Biochemist: A lysine stands out among the acidic side chains on one face of our target, a VCBS domain-containing protein from Achromobacter. The binder is a nanobody, numbered sequentially rather than by an antibody scheme.

Target: ALAVGEKLVETFTVTTADGTSSTITVTIDGTNDDPKLSGKTDGAVAEDGATTATGKLDVTDVDASDKHTWTVSNDGKGQYGIFTVDQSGNWKFELDNASDKVQALKDGEKVTDTITVTVDDGNGGTATKTITVTITGTND

Starting binder: QVQLQESGGGLVQAGGSLRLSCAASGSISKFNLATWYRQAPGKQREWVATMNQGGTALYASSVEGRFTLSRDNAKNTVYLQMNSLKPEDTAVYYCNLDDIKNQYWGQGTQVTVSS

Folding the sequences together gives this model.
Amino acid sequence: ALAVGEKLVETFTVTTADGTSSTITVTIDGTNDDPKLSGKTDGAVAEDGATTATGKLDVTDVDASDKHTWTVSNDGKGQYGIFTVDQSGNWKFELDNASDKVQALKDGEKVTDTITVTVDDGNGGTATKTITVTITGTND
Amino acid sequence: QVQLQESGGGLVQAGGSLRLSCAASGSISKFNLATWYRQAPGKQREWVATMNQGGTALYASSVEGRFTLSRDNAKNTVYLQMNSLKPEDTAVYYCNLDDIKNQYWGQGTQVTVSS
Repeated sequence: ALAVGEKLVETFTVTTADGTSSTITVTIDGTNDDPKLSGKTDGAVAEDGATTATGKLDVTDVDASDKHTWTVSNDGKGQYGIFTVDQSGNWKFELDNASDKVQALKDGEKVTDTITVTVDDGNGGTATKTITVTITGTND
Repeated sequence: QVQLQESGGGLVQAGGSLRLSCAASGSISKFNLATWYRQAPGKQREWVATMNQGGTALYASSVEGRFTLSRDNAKNTVYLQMNSLKPEDTAVYYCNLDDIKNQYWGQGTQVTVSS
């Protein structure tokens, strides 16, 4: 397999029966074998219910030996809580239930929080997914 | 099976400090997340702070700037330093360690902050 940015260039000279020569160039580009992300990208929490949402993202990579590094945007700080991801793709959202923003939610009011999860395959390839958590406000 | 034991709670006046400890019966270096929660009487359990395996700590808005989460892998212990305590910090504090397959919980330690 070619690494990202590597090229394999093969040039062939073809000569026809009348002596005419032509050149065929085949370029095999070691382009960007970005990993692919799939899995659970949504969750739900509520002030008076479950305040933690979890899920798992799965990475598919043509080079299965790649080491994968997982990160979240904004240091995991959402608008209504905190997102984390472990080094196996398990994500968690913890509702910051005492925050002013959460406490201001009306009974039955729904808002969303989001974070971008990035996986880096160590070879210049990356993939991202947005995790969306729905927060339902409730009467305390 | 890892067992967790919280300690360091007690009675303190507002403005005071406490350091909670969460001692594990085995190595904590393998856990991806270390979390403190708290539960006041009549209220649901509330997230307080989380530290990932890399040492980045995140805090609930109600404690940010006052509480500091740390870990000591050599002592298999997670700490929550609580400064500038307020009566609303009164709660039972629980430690949670999380790996790929399991979550482990302590039994809790009471923190009471008097005005």

How do they meet?

Structural biologist: Every structure and binding effect I describe is computed, not measured. That lysine, the target's K92, forms a salt bridge with the binder's D98 in CDR3. The framework contributes too: Y37 hydrogen-bonds to target E94, W47 lies against target I82, E94 and D96, and S61 hydrogen-bonds to that aspartate. This design is our template, meaning the best so far.

Biochemist: Take L to D at position 33, in CDR1, where leucine rests on target T84. What consequence does that have?

Structural biologist: Predicted binding becomes much weaker, with no reliable pose. Aspartate probably pays to shed water where leucine packs comfortably.

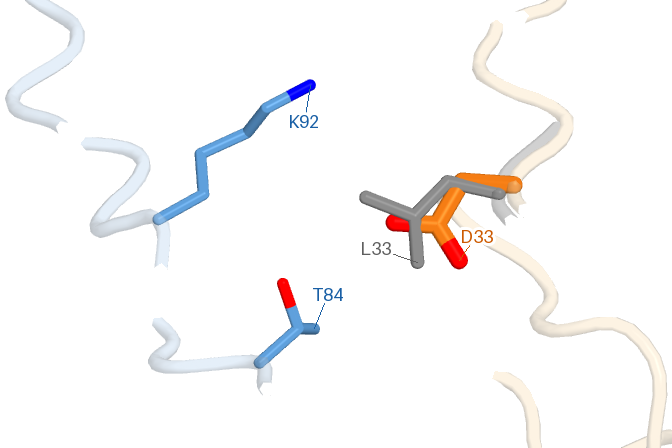
L to D at position 33 is overlaid on the template's pose, with the old side chain gray, the new one orange, and target T84 and K92 blue. In every panel, a dashed line is a polar contact in that particular model; only those that persist from model to model count as bonds in the text.

Biochemist: Would L to N at position 33, T to I at 50 and L to R at 58 compromise the hold? Besides L33's contact, CDR2's T50 grazes target T84, and its L58 leans on target I82.

Structural biologist: Yes, the modelled hold loosens severely, and no clear placement emerges. Losing two hydrophobic contacts may matter, but the edits aren't separated.

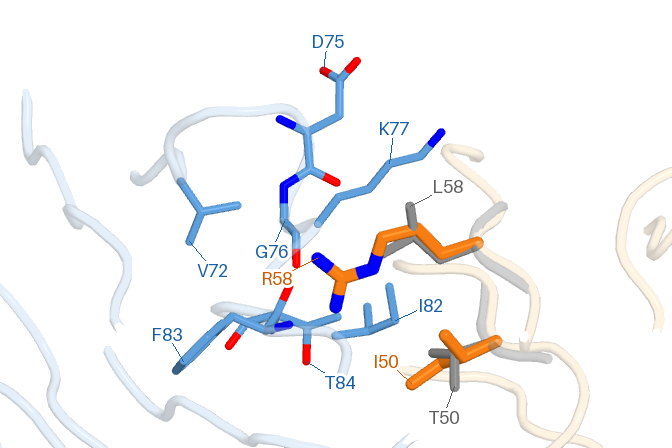
L to R at 58 and T to I at 50 are overlaid near target D75, I82 and T84.

Biochemist: I'm considering ordering L to R at position 58 alone, replacing the leucine against target I82. Better or worse?

Structural biologist: Far worse; predicted binding drops and the pose is uncertain. In this template, arginine apparently cannot replace leucine's nonpolar packing.

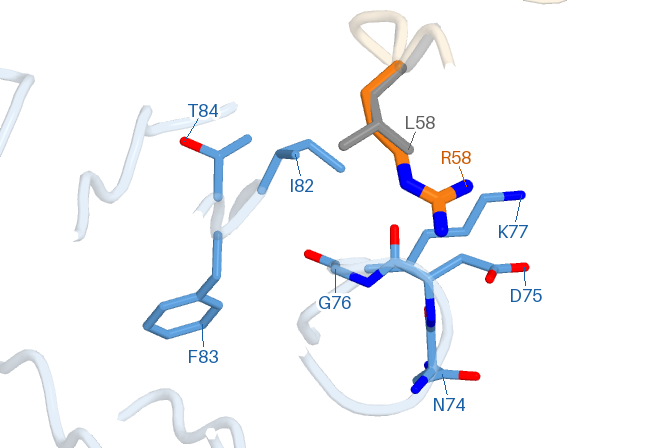
L to R at 58 is overlaid near target D75, K77 and I82.

Biochemist: In what direction would T to A at position 50, L to Y at 58 and D to G at 98 move binding? The originals meet target T84, I82 and K92, respectively.

Structural biologist: Steeply downward in the prediction, without a dependable pose. Removing the salt bridge could contribute, as could either CDR2 edit.

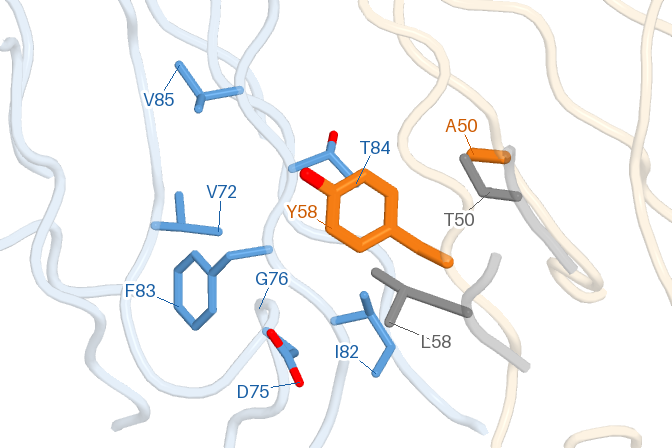
L to Y at 58 and T to A at 50 appear with target I82, F83 and T84.

Biochemist: Binder N32 touches and hydrogen-bonds to target D86. Tell me whether N to L at position 32 improves affinity.

Structural biologist: No, predicted affinity drops, and the placement is unclear. Leucine is similar in size but offers the carboxylate no hydrogen bond, which may explain it.

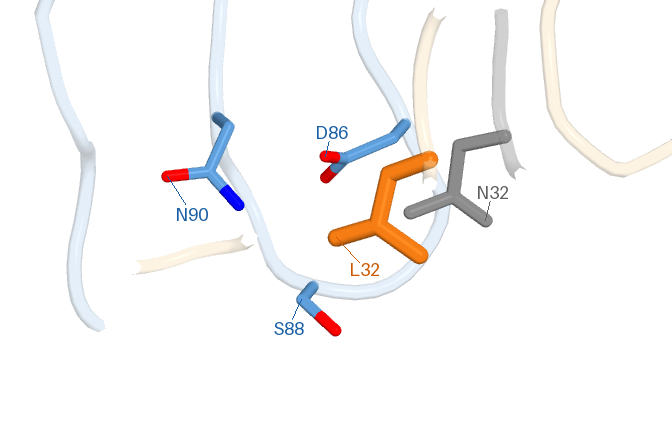
N to L at 32 appears beside target D86, S88 and N90.

Biochemist: What follows from N to R at position 32, L to I at 58 and I to Y at 100? The old residues contact target D86, I82 and S88, in that order.

Structural biologist: Computed binding becomes far weaker. With three edits and no trustworthy pose, the contacts don't reveal why.

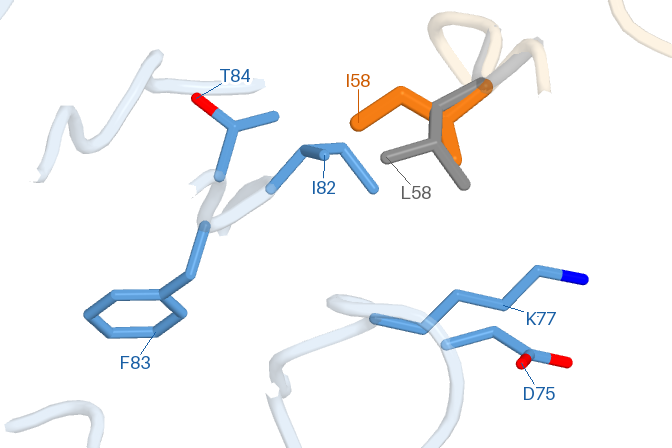
L to I at 58 is overlaid near target I82, F83 and T84.

Biochemist: Binder T50 only brushes target T84. Would T to D at position 50 compromise the hold?

Structural biologist: Yes, it is expected to suffer badly, and the candidate finds no definite pose. Target E94 is nearby, so repulsion between carboxylates is plausible.

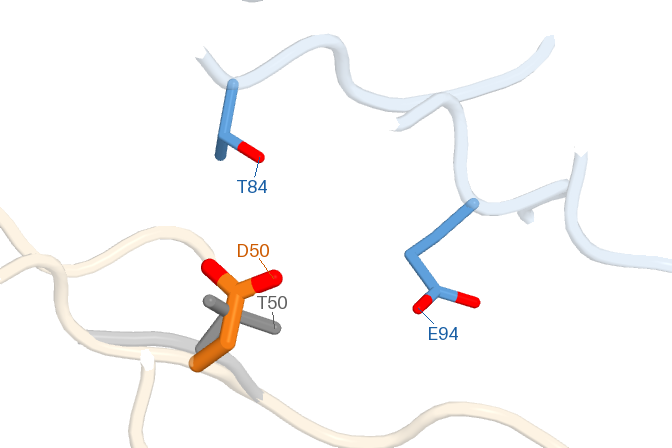
T to D at 50 is overlaid near target T84 and E94.

Biochemist: Suppose I order T to H at position 50, L to Y at 58 and I to T at 100, changing the neighbours of target T84, I82 and S88. Does it bind better or worse?

Structural biologist: Much worse, by prediction, with the pose unresolved. Two rings might crowd CDR2, though the CDR3 edit could also hurt.

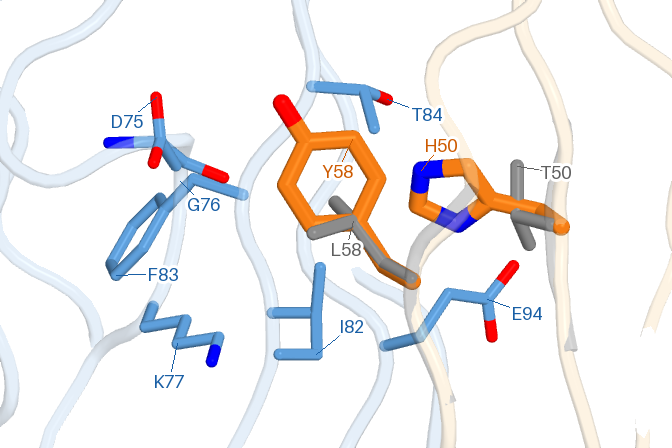
L to Y at 58 and T to H at 50 are overlaid near target I82, T84 and E94.

Biochemist: Which way, if any, does T to N at position 50 move binding, given threonine's light touch on target T84?

Structural biologist: Sharply downward in the model, with no convincing placement. Asparagine is neutral, so charge cannot explain both single edits here. Threonine's compact, branched shape may matter, perhaps in supporting the binder's own strand.

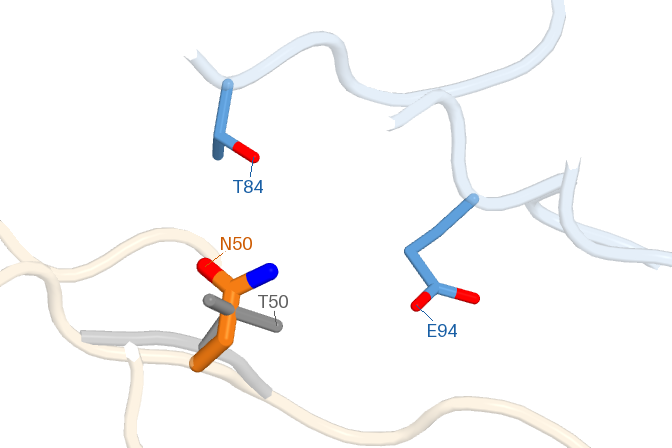
T to N at 50 is overlaid near target T84 and E94.

Biochemist: Does L to G at position 58, opposite target I82, improve affinity?

Structural biologist: No, computed affinity falls and the pose is doubtful. Glycine presumably leaves that isoleucine uncovered and makes the binder's strand more flexible.

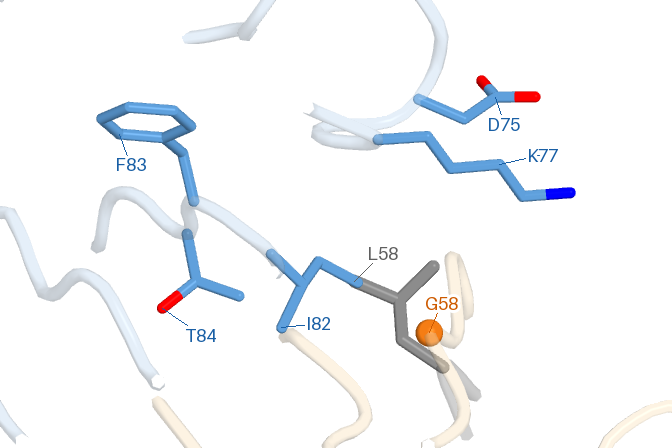
L to G at 58 appears with target K77, I82 and T84.

Biochemist: Binder I100 sits against target S88. What does I to E at position 100 do?

Structural biologist: Predicted binding becomes much stronger, and this candidate becomes the template. E100 hydrogen-bonds through its backbone to target S88. Binder Y37 gains a hydrogen bond to target K92, while binder Q44 stops packing against target D48. Glutamate may suit these polar surroundings better, though a backbone bond doesn't directly explain a side-chain preference.

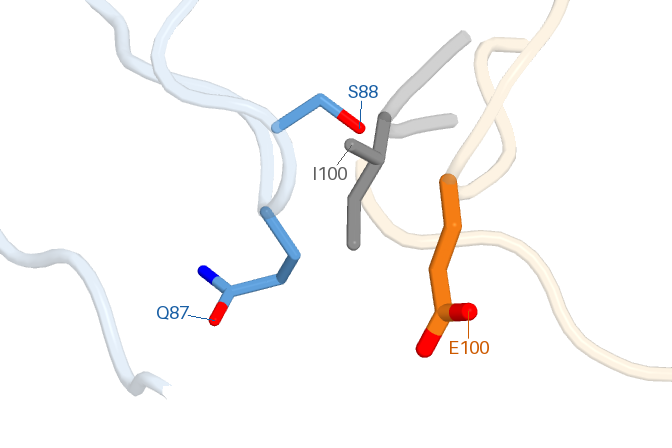
I to E at 100 appears near target Q87 and S88, with the old binder laid onto the new pose.

Biochemist: Would N to S at position 32, Q to S at 53 and L to R at 58 loosen this template's hold?

Structural biologist: Here N32 rests on target Q87, Q53 hydrogen-bonds to that glutamine and the backbone of target W70, and L58 still covers target I82. Yes, the predicted hold weakens greatly, leaving no reliable pose. The serines may be too short to reach, and arginine may add to the cost.

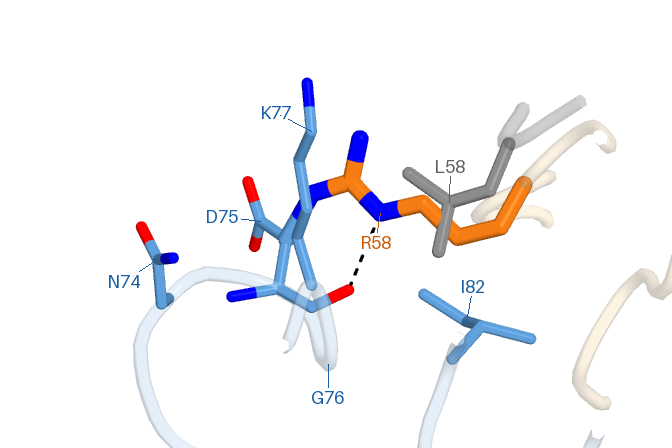
L to R at 58 appears with target D75, K77 and I82.

Biochemist: Another possible order combines L to F at position 33, L to R at 58 and D to M at 98. Currently L33 touches target T84 and D86, L58 touches target I82, and D98 lies near the like-charged target D86. Better or worse?

Structural biologist: Better; predicted binding improves, and all three edits join E100 in the template. The pose shifts. F33 spreads across target T84, N90, W91 and K92. R58 lies along target D75 and I82, hydrogen-bonding to the aspartate's backbone, and M98 meets target T54.

Binder N32 now bonds to target D86 and touches N90, and binder T35 bonds to target K92. The binder gives up Y37's bond to that lysine, Q44's bond to the backbone of target G49, and W47's packing against target D96. Broader aromatic contact and less charge repulsion probably help, but no edit is isolated. Arginine at 58 is harmful alone in the starting design, so its value seems to depend on context.

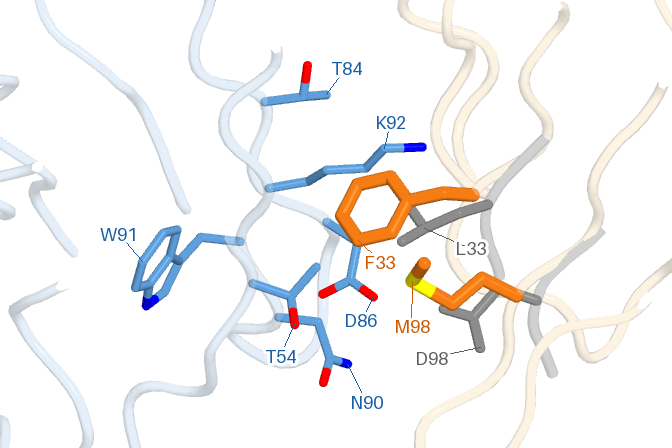
L to F at 33 and D to M at 98 appear near target T54, T84, W91 and K92, with the old binder laid onto the new pose.

Biochemist: Where would N to Y at position 32, R to G at 58 and E to L at 100 move binding?

Structural biologist: N32 and R58 have the contacts just described, and E100 now touches target K56 and N90, hydrogen-bonding to the latter. Modelled binding moves far downward. Y32 lies against target D86 and N90, G58 scarcely reaches target I82, and L100 retains only target K56. All three positions lose their hydrogen bonds, as does binder Q44 with the backbone of target D48. That apparently outweighs binder W47 regaining target D96 and binder E64 forming a salt bridge with target K77.

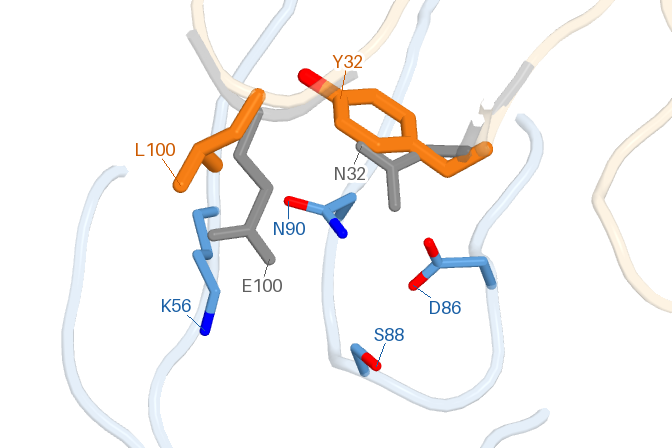
N to Y at 32 and E to L at 100 appear with target K56, D86 and N90.

Biochemist: Is affinity improved by T to D at position 35, R to D at 58 and E to G at 100? The originals hydrogen-bond to target K92, D75 and N90, respectively.

Structural biologist: No, expected affinity plunges, and no pose is dependable. Aspartate at 58 could repel target D75, although all three edits disturb bonding partners.

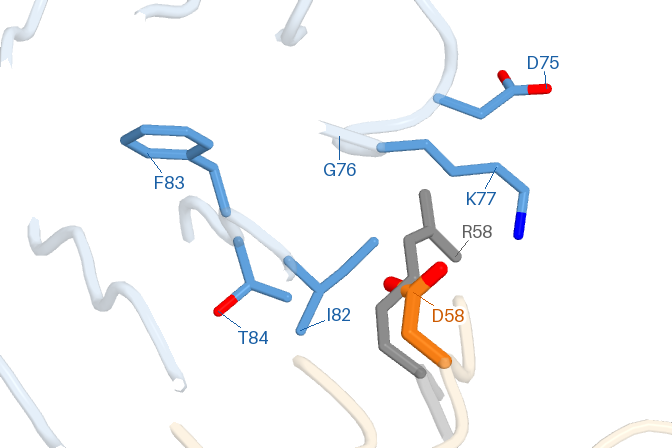
R to D at 58 appears with target D75, K77 and I82.

Biochemist: What is the consequence of F to R at position 33, whose ring covers target T84, N90, W91 and K92?

Structural biologist: Predicted binding becomes much weaker, with no clear placement. Arginine probably sacrifices the ring's packing while bringing positive charge beside the target's lysine.

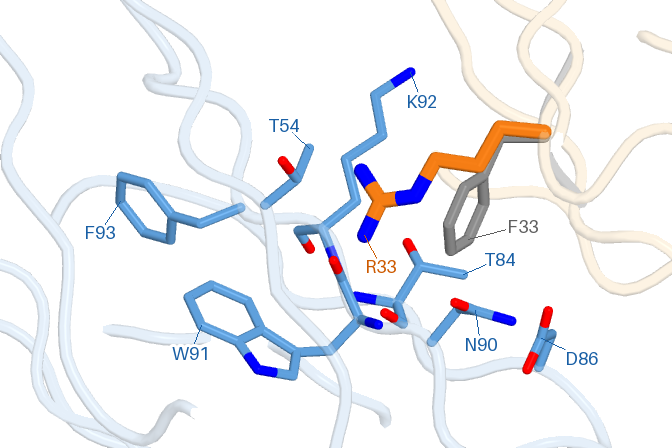
F to R at 33 is overlaid near target T84, N90, W91 and K92.

Biochemist: Would N to R at position 32 compromise the hold? The asparagine bonds to target D86 and touches target N90.

Structural biologist: Yes, severely, according to the prediction. The pose shifts, and R32 touches target N90 without pairing with D86. Binder E100 loses its packing against target K56 and its bond to N90, and binder Q44 loses its bond to target D48. Arginine seems too long for this spot, despite its complementary charge.

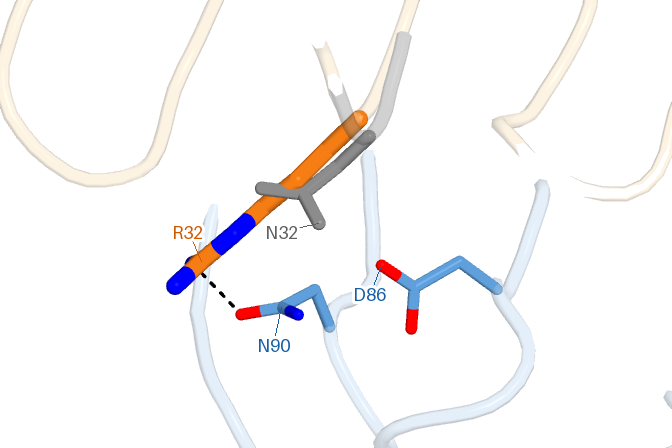
N to R at 32 appears beside target D86 and N90.

Biochemist: Would I get better or worse binding by ordering F to H at position 33, G to M at 54 and E to I at 100? F33 covers the patch around target K92, G54 has no consistent partner, and E100 engages target K56 and N90.

Structural biologist: Far worse; computed binding drops and the pose is unresolved. A smaller, more polar ring and the missing glutamate are plausible causes, while methionine's part is unknown.

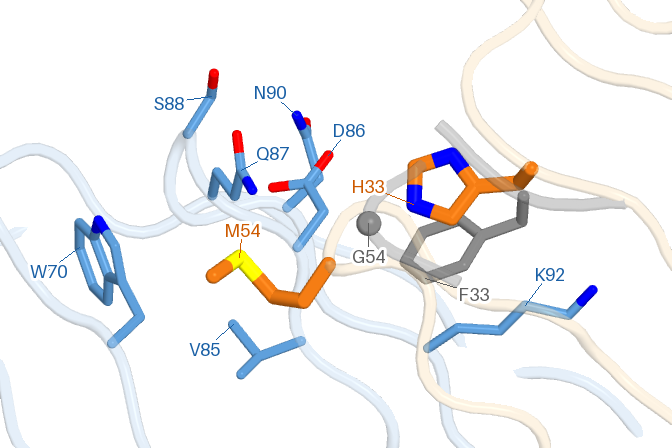
F to H at 33 and G to M at 54 are overlaid near target W70, D86, N90 and K92.

Biochemist: Which design is best overall, and what does this target want?

Structural biologist: The best carries L to F at position 33, L to R at 58, D to M at 98 and I to E at 100. It has a confidently modelled interface and is predicted to bind far better than the start.

Final binder: QVQLQESGGGLVQAGGSLRLSCAASGSISKFNFATWYRQAPGKQREWVATMNQGGTARYASSVEGRFTLSRDNAKNTVYLQMNSLKPEDTAVYYCNLMDEKNQYWGQGTQVTVSS

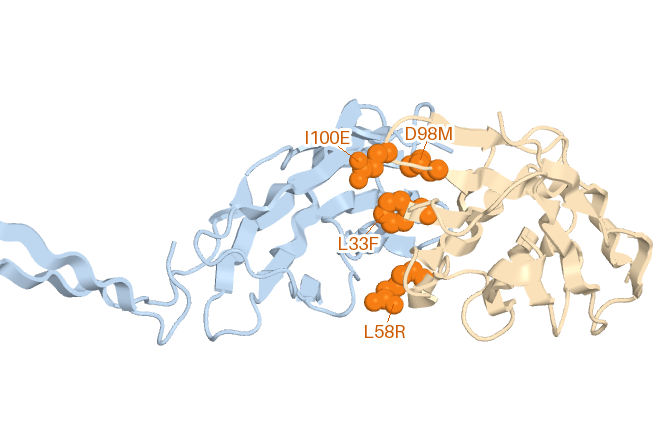
The whole final complex shows the target pale blue and the binder pale orange, with side chains that differ from the start as orange spheres.

Structural biologist: The predictions favor hydrophobic packing on the target's strands, ringed by hydrogen bonds. On the binder, that means phenylalanine at 33 against target K92 and its neighbours, methionine at 98 against target T54, and arginine at 58 spanning target D75 and I82, a trio supported only as a set. They favor glutamate at 100 near target K56 and N90, asparagine at 32 for target D86, and threonine at 50, which ends up against target K92. Binder T35, Y37, Q44, W47, N52 and S61 complete the interface, though none is edited alone.

They disfavor charged residues at 33, leucine or arginine at 32, aspartate or asparagine at 50, and glycine at 58. Arginine is best not added simply because the target has acidic residues nearby, since its fit appears to matter more than its charge.